# Designing a helical minibinder against a YlbF family regulator

The site on this YlbF family regulator poses a problem of mixed chemistry. Its helices expose leucines, isoleucines and tyrosines alongside acidic, basic and amide side chains. A binder has to cover the nonpolar surface without stripping water from polar groups that receive no partner in return.

The target sequence is: MLYTEEIFECIEGAEHINMMLKHSSAYHEYRDSYIEIEQNKEVQQLKRDFLKIKIQYEEVQRFGRYHPDYTKIMMETRKRKKAYDMHPLVVLFKQKETQLQQLLDEIITIVAHAISNEAKVERGNPFFVDHVCSSGCGCS

The starting design, a 65-residue minibinder with two helices, is: MSEEEKSGPERLADRFEKQANKILDEFLKAIEKSGSKESRKIRKAFLALAKLGKDIIEDLRKIPQ

Predicted starting complex, target first:
């Protein structure tokens, strides 16, 4: 009974965090930027051009410098990748991706630290049962 | 073409999943090493992170849907 209620509280906390993520500006800006690059004909043409040379690049990687077109294929691959990566919509998408990655990293870090602090408090100091104080609670 | 064929959202979900699984594995190790009272608290944390991770991964993989 008591353990069932505590499990529901943990699950509710996790559900709250996920809801906050889905309403965040980082999440929506990432989603919108992804949709935009997926619908942009110029970006999609640049992506297709890169994917075409990528097949030849993989051939070059298997043969190394013995491939007769090694330098040409390597240089063309870099050129097409740069053309895609430097497109303004792709630059924006990568910026939004970095922002969302940072938020996801923060969520994992917060959860990991809260759990570690909970384990320390439970193990080490019965005086904190009434007034929980760990590095995460702001008490020294 | 393996990793490069994944969409941006799929790559992001895979990265998050890897990070979450690493932490979940640390919790399983802690459960095995701890007393019954401490392992109960760690089991609750494990379930919370597993639920959170599953929901976030699903949501990311649904983009743009």
């Amino acid at each position: 009974m008591l353990y069932t209620e505590e499990i529901f509280e943990c699950i509710e906390g996790a559900e709250h965090i996920n809801m906050m993520l889905k309403h965040s500006s980082a999440y929506h800006e990432y989603r919108d930027s992804y949709i935009e690059i997926e619908q942009n004909k110029e970006v999609q043409q640049l992506k297709r051009d890169f994917l075409k040379i990528k097949i030849q690049y993989e051939e070059v990687q298997r043969f190394g410098r013995y491939h007769p077109d090694y330098t040409k294929i390597m240089m063309e691959t870099r050129k097409r990748k740069k053309a895609y990566d430097m497109h303004p919509l792709v630059v924006l998408f990568k910026q939004k991706e970095t922002q969302l990655q940072q938020l996801l990293d923060e969520i994992i870090t917060i959860v990991a630290h809260a759990i570690s602090n909970e384990a320390k408090v439970e193990r080490g100091n019965p005086f904190f049962v009434d007034h929980v104080c760990s590095s995460g609670c702001g008490c020294s | 073409m393996s990793e490069e064929e994944k969409s941006g959202p799929e790559r992001l979900a895979d990265r998050f999943e890897k990070q979450a699984n690493k932490i979940l594995d640390e919790f399983l190790k802690a459960i095995e090493k701890s007393g019954s009272k401490e392992s109960r608290k760690i089991r609750k944390a494990f379930l919370a992170l597993a639920k959170l991770g599953k929901d976030i991964i699903e949501d990311l993989r649904k983009i743009p849907q």

Nothing here was measured at the bench: all structures, and all effects on binding, are a model's predictions. In each round, one or more changes are made to the binder, and the variant is compared with the running best, which at first is the starting design.

1. The round combines E38D, R40Q and L52V, all in the binder's second helix. E38 has no steady contact, R40 grazes target Y3, and L52 rests against target A14, I17 and N18. The combination is predicted to be deleterious, and the starting design stays. V52 reaches only N18, while D38 and Q40 make no lasting contact. The binder also shifts, losing hydrogen bonds to target D105 and N18 and a contact with target I35. Valine may be too short for the space leucine fills, although its effect cannot be separated from the other changes.

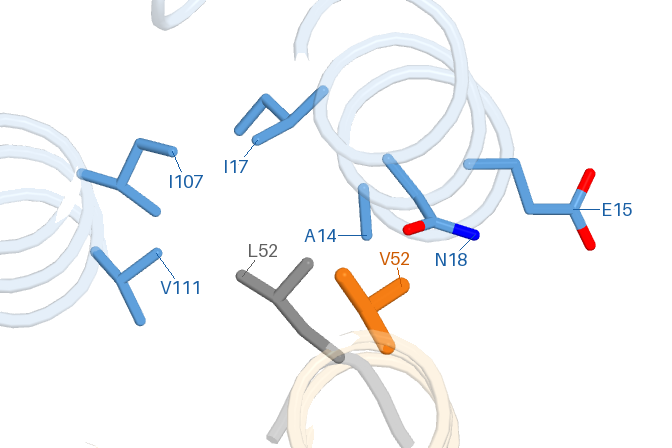
L52V is shown near target A14, I17 and N18, with the old side chain in gray, the new one in orange and target residues in blue. Each close-up shows one of several predicted models, with close polar atoms joined by dashes; the text counts only contacts that most of the models share.

2. L52E alone replaces the same leucine, which lies on target A14, I17 and N18. The model predicts a strongly deleterious effect, and the change is discarded. The variant has no reliable bound position, so its contacts cannot be read. Glutamate probably pays heavily for bringing a charge onto a largely nonpolar patch with no positive partner.

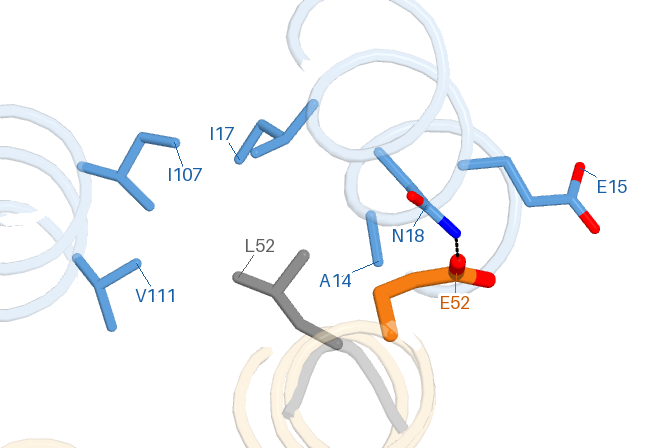
L52E is shown beside target A14, I17, N18 and I107.

3. I56K and I63E alter the later turns of the second helix. I56 touches target L21, and I63 sits against target Y27, Y30 and R31. Together they are predicted to be strongly deleterious and are dropped. The model cannot place this binder with confidence. Glutamate might in principle pair with target R31, but both changes put charge where a hydrocarbon side chain was packed, and either could be responsible.

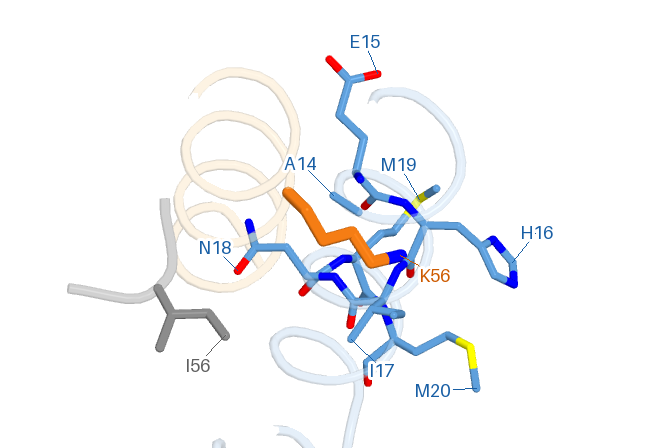
I56K is shown near target A14, I17 and N18, with the variant overlaid on the earlier design's pose.

4. P9Y is paired with Q65N. P9, near the start of the first helix, lies against target Y30 and Y34, whereas the terminal Q65 has no steady contact. The prediction is strongly deleterious, so neither change is kept. No dependable binding arrangement emerges. Position 9 is the likelier cause, since proline offers the tyrosines a compact ring and a much larger side chain may not fit there.

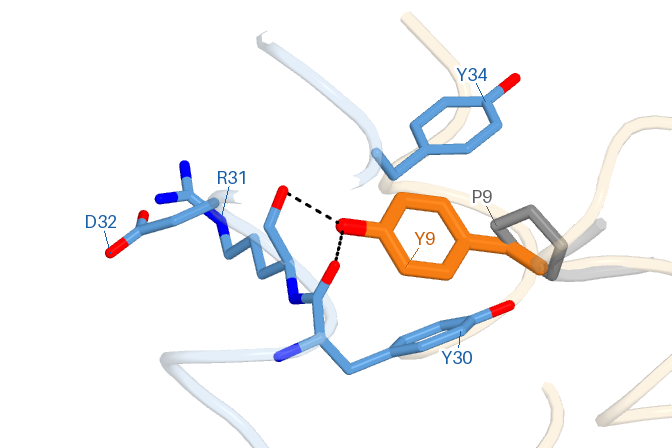
P9Y is shown with target Y30, R31 and Y34.

5. K41S, D55E and I63R all fall in the second helix. K41 has no regular partner, D55 leans on target N18, and I63 contacts target Y27, Y30 and R31. This set is predicted to be strongly deleterious, leaving the starting design as the running best. The bound position is too uncertain to interpret. Variants with either charge at position 63 have now fared poorly, which suggests a preference for nonpolar packing, though neither substitution was made alone.

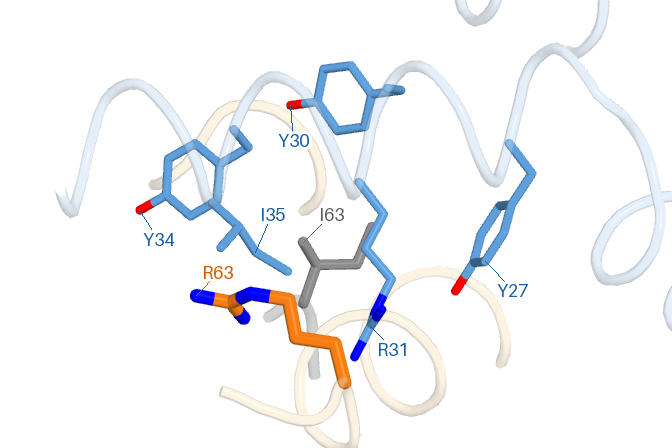
I63R is shown among target Y27, Y30, R31 and Y34, with the variant superimposed on the earlier design's pose.

6. The changes are K44R, A45M and D59L, again in the second helix. K44 touches target E6 and C10, and A45 touches target I115. D59 forms a salt bridge with target K22 and hydrogen bonds involving target N18 and Y27. The trio is predicted to be beneficial and is carried into the new running best. R44 only brushes target I11, but M45 reaches target I7, A114, I115 and E118, and L59 settles against target L21, K22 and Y27. As the binder shifts, its M1, L12 and I56 gain contacts with target F50, E97 and I107, respectively, while its Q19 loses a hydrogen bond to target D105. Broader nonpolar packing plausibly outweighs the lost polar bonds, which must compete with water, but no single change can take the credit.

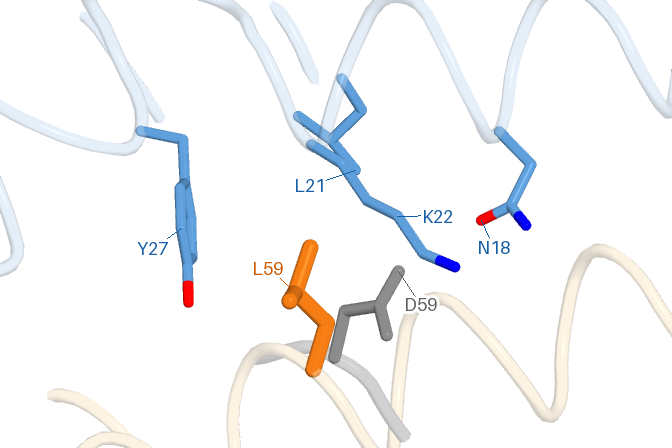
D59L is shown with target N18, L21, K22 and Y27.

7. P9L alone replaces the proline lying on target Y30 and Y34. It is predicted to be strongly deleterious and is not retained. The model finds no convincing placement for the binder. Since leucine is also nonpolar, hydrophobicity is evidently not enough. Proline's compact shape, or its restraint of the backbone where the helix begins, may be what matters, and either would also account for the tyrosine result.

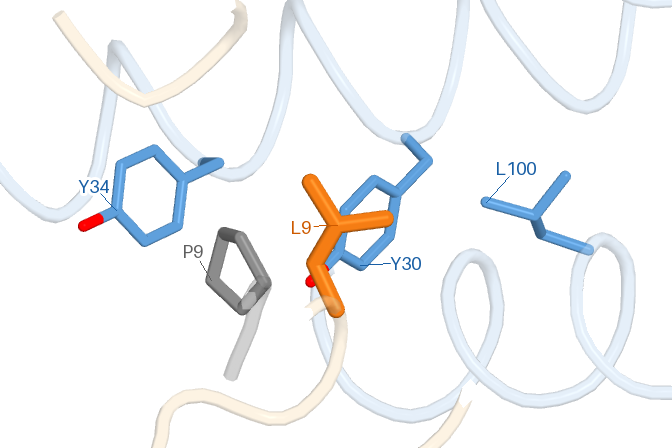
P9L is shown beside target Y30, Y34 and L100.

8. Q19H and I56K change one residue in each helix. In the running best, Q19 rests on target I108, and I56 on target L21 and I107. A strongly deleterious effect is predicted, and both are set aside. There is no trustworthy complex to inspect. As in round 3, lysine would carry a charge into an aliphatic patch, a likely liability, although the histidine may also contribute.

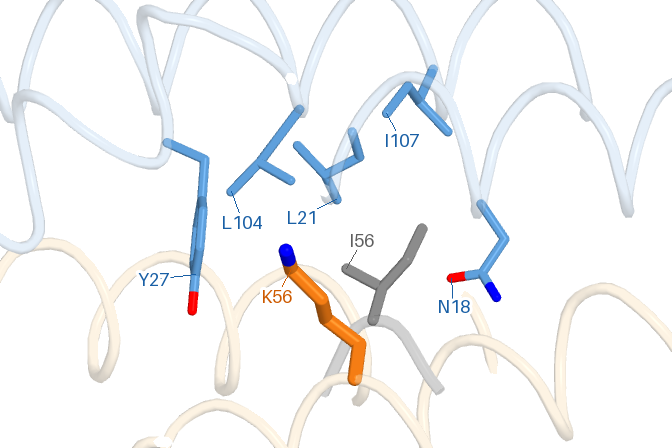
I56K is shown near target L21, L104 and I107, with the variant overlaid on the earlier design's pose.

9. P9Y, F16D and A48V are made together. P9 contacts target Y30 and Y34, F16 in the first helix covers target L104 and I108, and A48 in the second touches target I11. The combination is predicted to be strongly deleterious, and the running best stands. The binder's position is unresolved. Besides disturbing the proline, this variant trades an aromatic ring for a carboxylate over nonpolar surface. With these plausible causes present, little can be learned about valine at position 48.

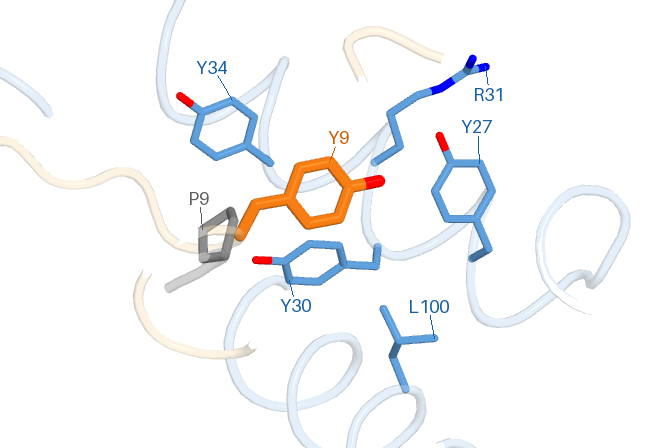
P9Y is shown with target Y27, Y30, Y34 and L100.

10. E38R reverses a charge early in the second helix, where E38 has no steady contact with the target. The change is predicted to be beneficial and joins the running best. R38 now lies against target E122, while binder M1 loses its contact with target F50. No salt bridge is seen at this stage, but a long, positive side chain probably suits this acidic stretch of the target better than a negative one.

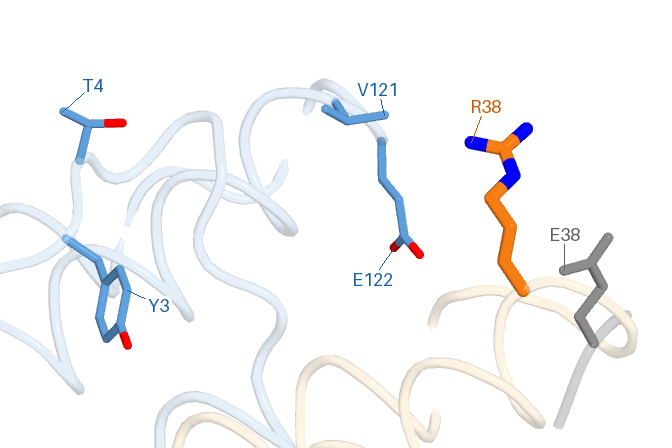
E38R is shown near target V121 and E122.

11. S34A removes a hydroxyl from the loop between the binder's helices, where S34 lightly touches target E122. The predicted effect is deleterious, so the serine stays. Alanine makes no steady contact, and binder M45 loses its contact with target A114. These small differences do not clearly explain the result, though the hydroxyl may help to shape the loop.

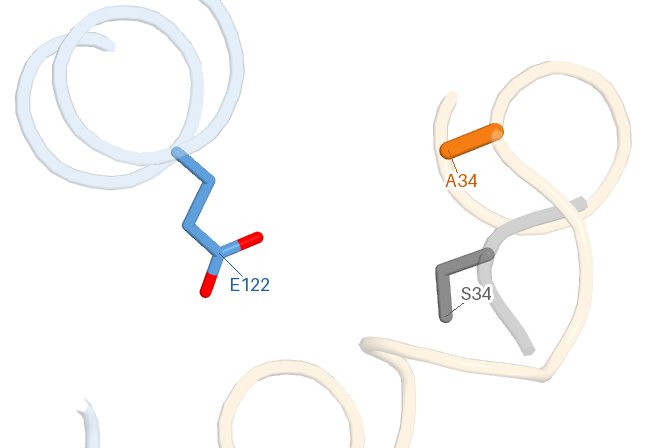
S34A is shown with target E122.

12. G8I adds a side chain at the start of the first helix, where the backbone of G8 hydrogen-bonds to target Y30. This is predicted to be strongly deleterious, and glycine is retained. The model gives no credible binding geometry. Glycine probably permits a close backbone approach to the tyrosine that a bulky, branched residue would obstruct.

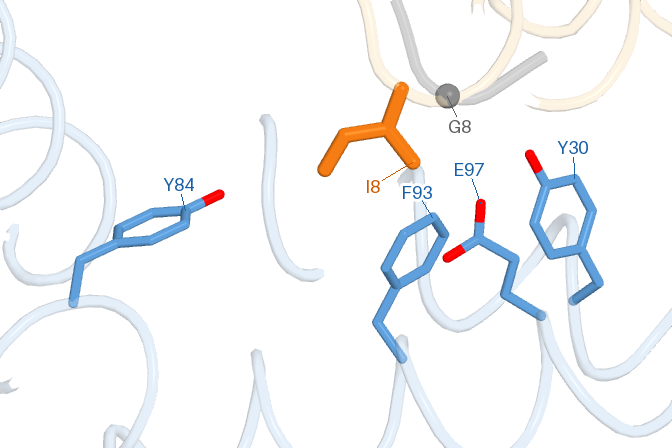
G8I is shown near target Y30, F93 and E97.

13. A30L and I42L flank the connecting loop, one in each helix. A30 has no steady contact, and I42 touches target E122. The pair is predicted to be beneficial, and both changes enter the running best. L30 reaches target E118, A119 and E122, and L42 lies against target E118. Binder R38 gains a salt bridge with E118 and a hydrogen bond to its backbone, and binder M1 regains target F50. The leucines may cover the hydrocarbon portions of the glutamates while helping to position the arginine at their charged ends. Their individual contributions are unknown.

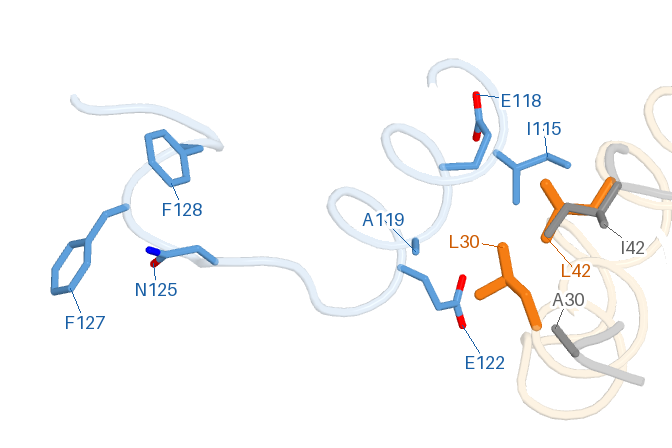
A30L and I42L are shown with target I115, E118, A119 and E122.

14. D55E and I63T return to the second helix. D55 now only grazes target N18, while I63 is packed against target Y27, Y30, R31 and Y34. The model predicts the pair to be strongly deleterious, and it is rejected. E55 gains packing and a hydrogen bond with target N18, and binder P64 picks up target I35, but T63 keeps just a faint contact with target R31. Loss of the tyrosine packing likely outweighs those gains, in keeping with the earlier variants at position 63.

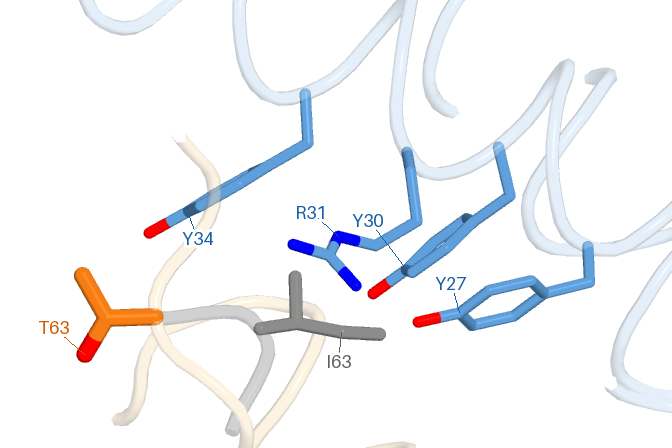
I63T is shown among target Y27, Y30, R31 and Y34.

15. E4A, L52F and D55N are combined. E4, in the N-terminal tail, has no steady contact in the running best. L52 lies on target A14, I17 and N18, and D55 brushes target N18. The result is predicted to be strongly deleterious, so none is adopted. F52 keeps leucine's partners and adds target I107, while positions 4 and 55 contact the target much as before. Elsewhere, binder M45 loses target A114, and binder K33 comes close to the similarly charged target R123. The contacts do not fully explain so large an effect. The rigid ring may fit less well than leucine despite touching more.

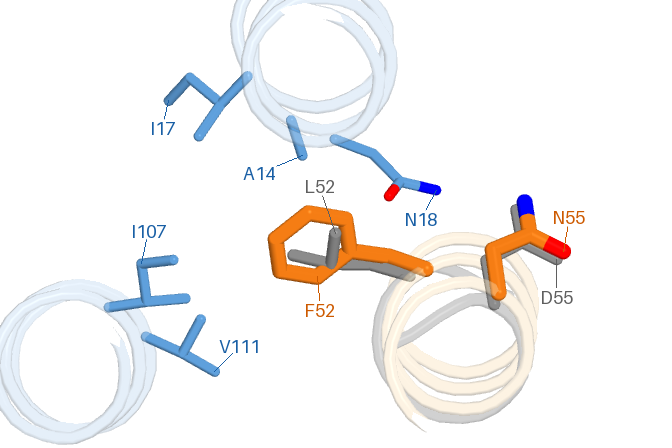
L52F and D55N are shown near target A14, I17, N18 and I107.

16. K33E, R38S and L60Y are made together. K33, just before the loop, grazes target E122. R38 forms salt bridges with target E118 and E122, hydrogen-bonds to the E118 backbone and rests on target V121. L60, late in the second helix, touches target L104. The set is predicted to be strongly deleterious and is left behind. The binder has no well-defined position on the target. Removing the arginine and adding an acid near target glutamates probably spoils the charge match, and tyrosine may also crowd L104.

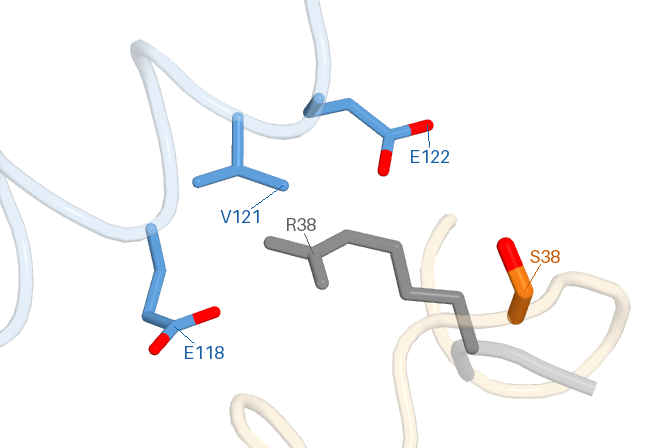
R38S is shown with target E118, V121 and E122, with the variant superimposed on the earlier design's pose.

The best design overall comes from round 13 and carries A30L, E38R, I42L, K44R, A45M and D59L. It is predicted to be far better than the starting design, and its interface is modelled with confidence.

Its sequence is: MSEEEKSGPERLADRFEKQANKILDEFLKLIEKSGSKRSRKLRRMFLALAKLGKDIIELLRKIPQ

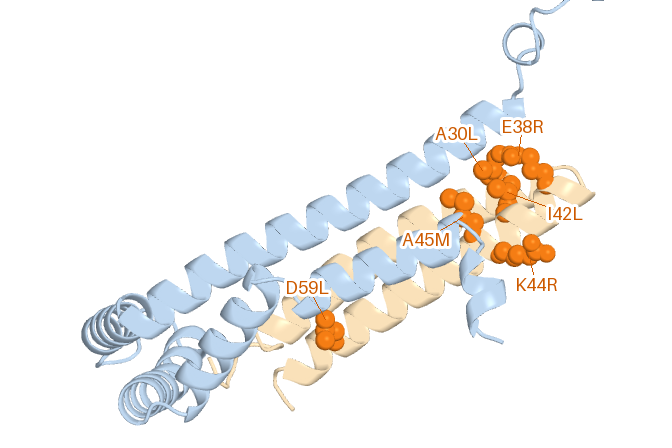
The whole final complex is shown with the target in pale blue, the binder in pale orange and side chains that differ from the start as orange spheres.

For this target, the predictions favor a long nonpolar face with charged partners at its margins. On the binder's second helix, that means leucine at 52 against target A14 and I17, isoleucine at 56 against target L21 and I107, and isoleucine at 63 against the target's tyrosines. Methionine at 45 and leucine at 59 extend this face, though they are supported only as part of a group. On the first helix, L12, F16, I23 and F27 cover the target strip from L100 to I115, while R11 and R15 pair with target E97 and D105. That evidence comes mainly from modelled contacts, since only F16 among them was varied.

At one end of the site, the predictions favor glycine at binder position 8 and proline at 9, next to target Y30 and Y34. At the other, they favor arginine at 38 facing target E118 and E122, with leucines at 30 and 42 and serine retained at 34. They argue against bulk at 8 or 9, charge at 52, and probably charge at 16, 56 or 63. Smaller or larger replacements for L52 also appear unpromising, and a new hydrogen bond is not expected to repay the loss of the packing around I63.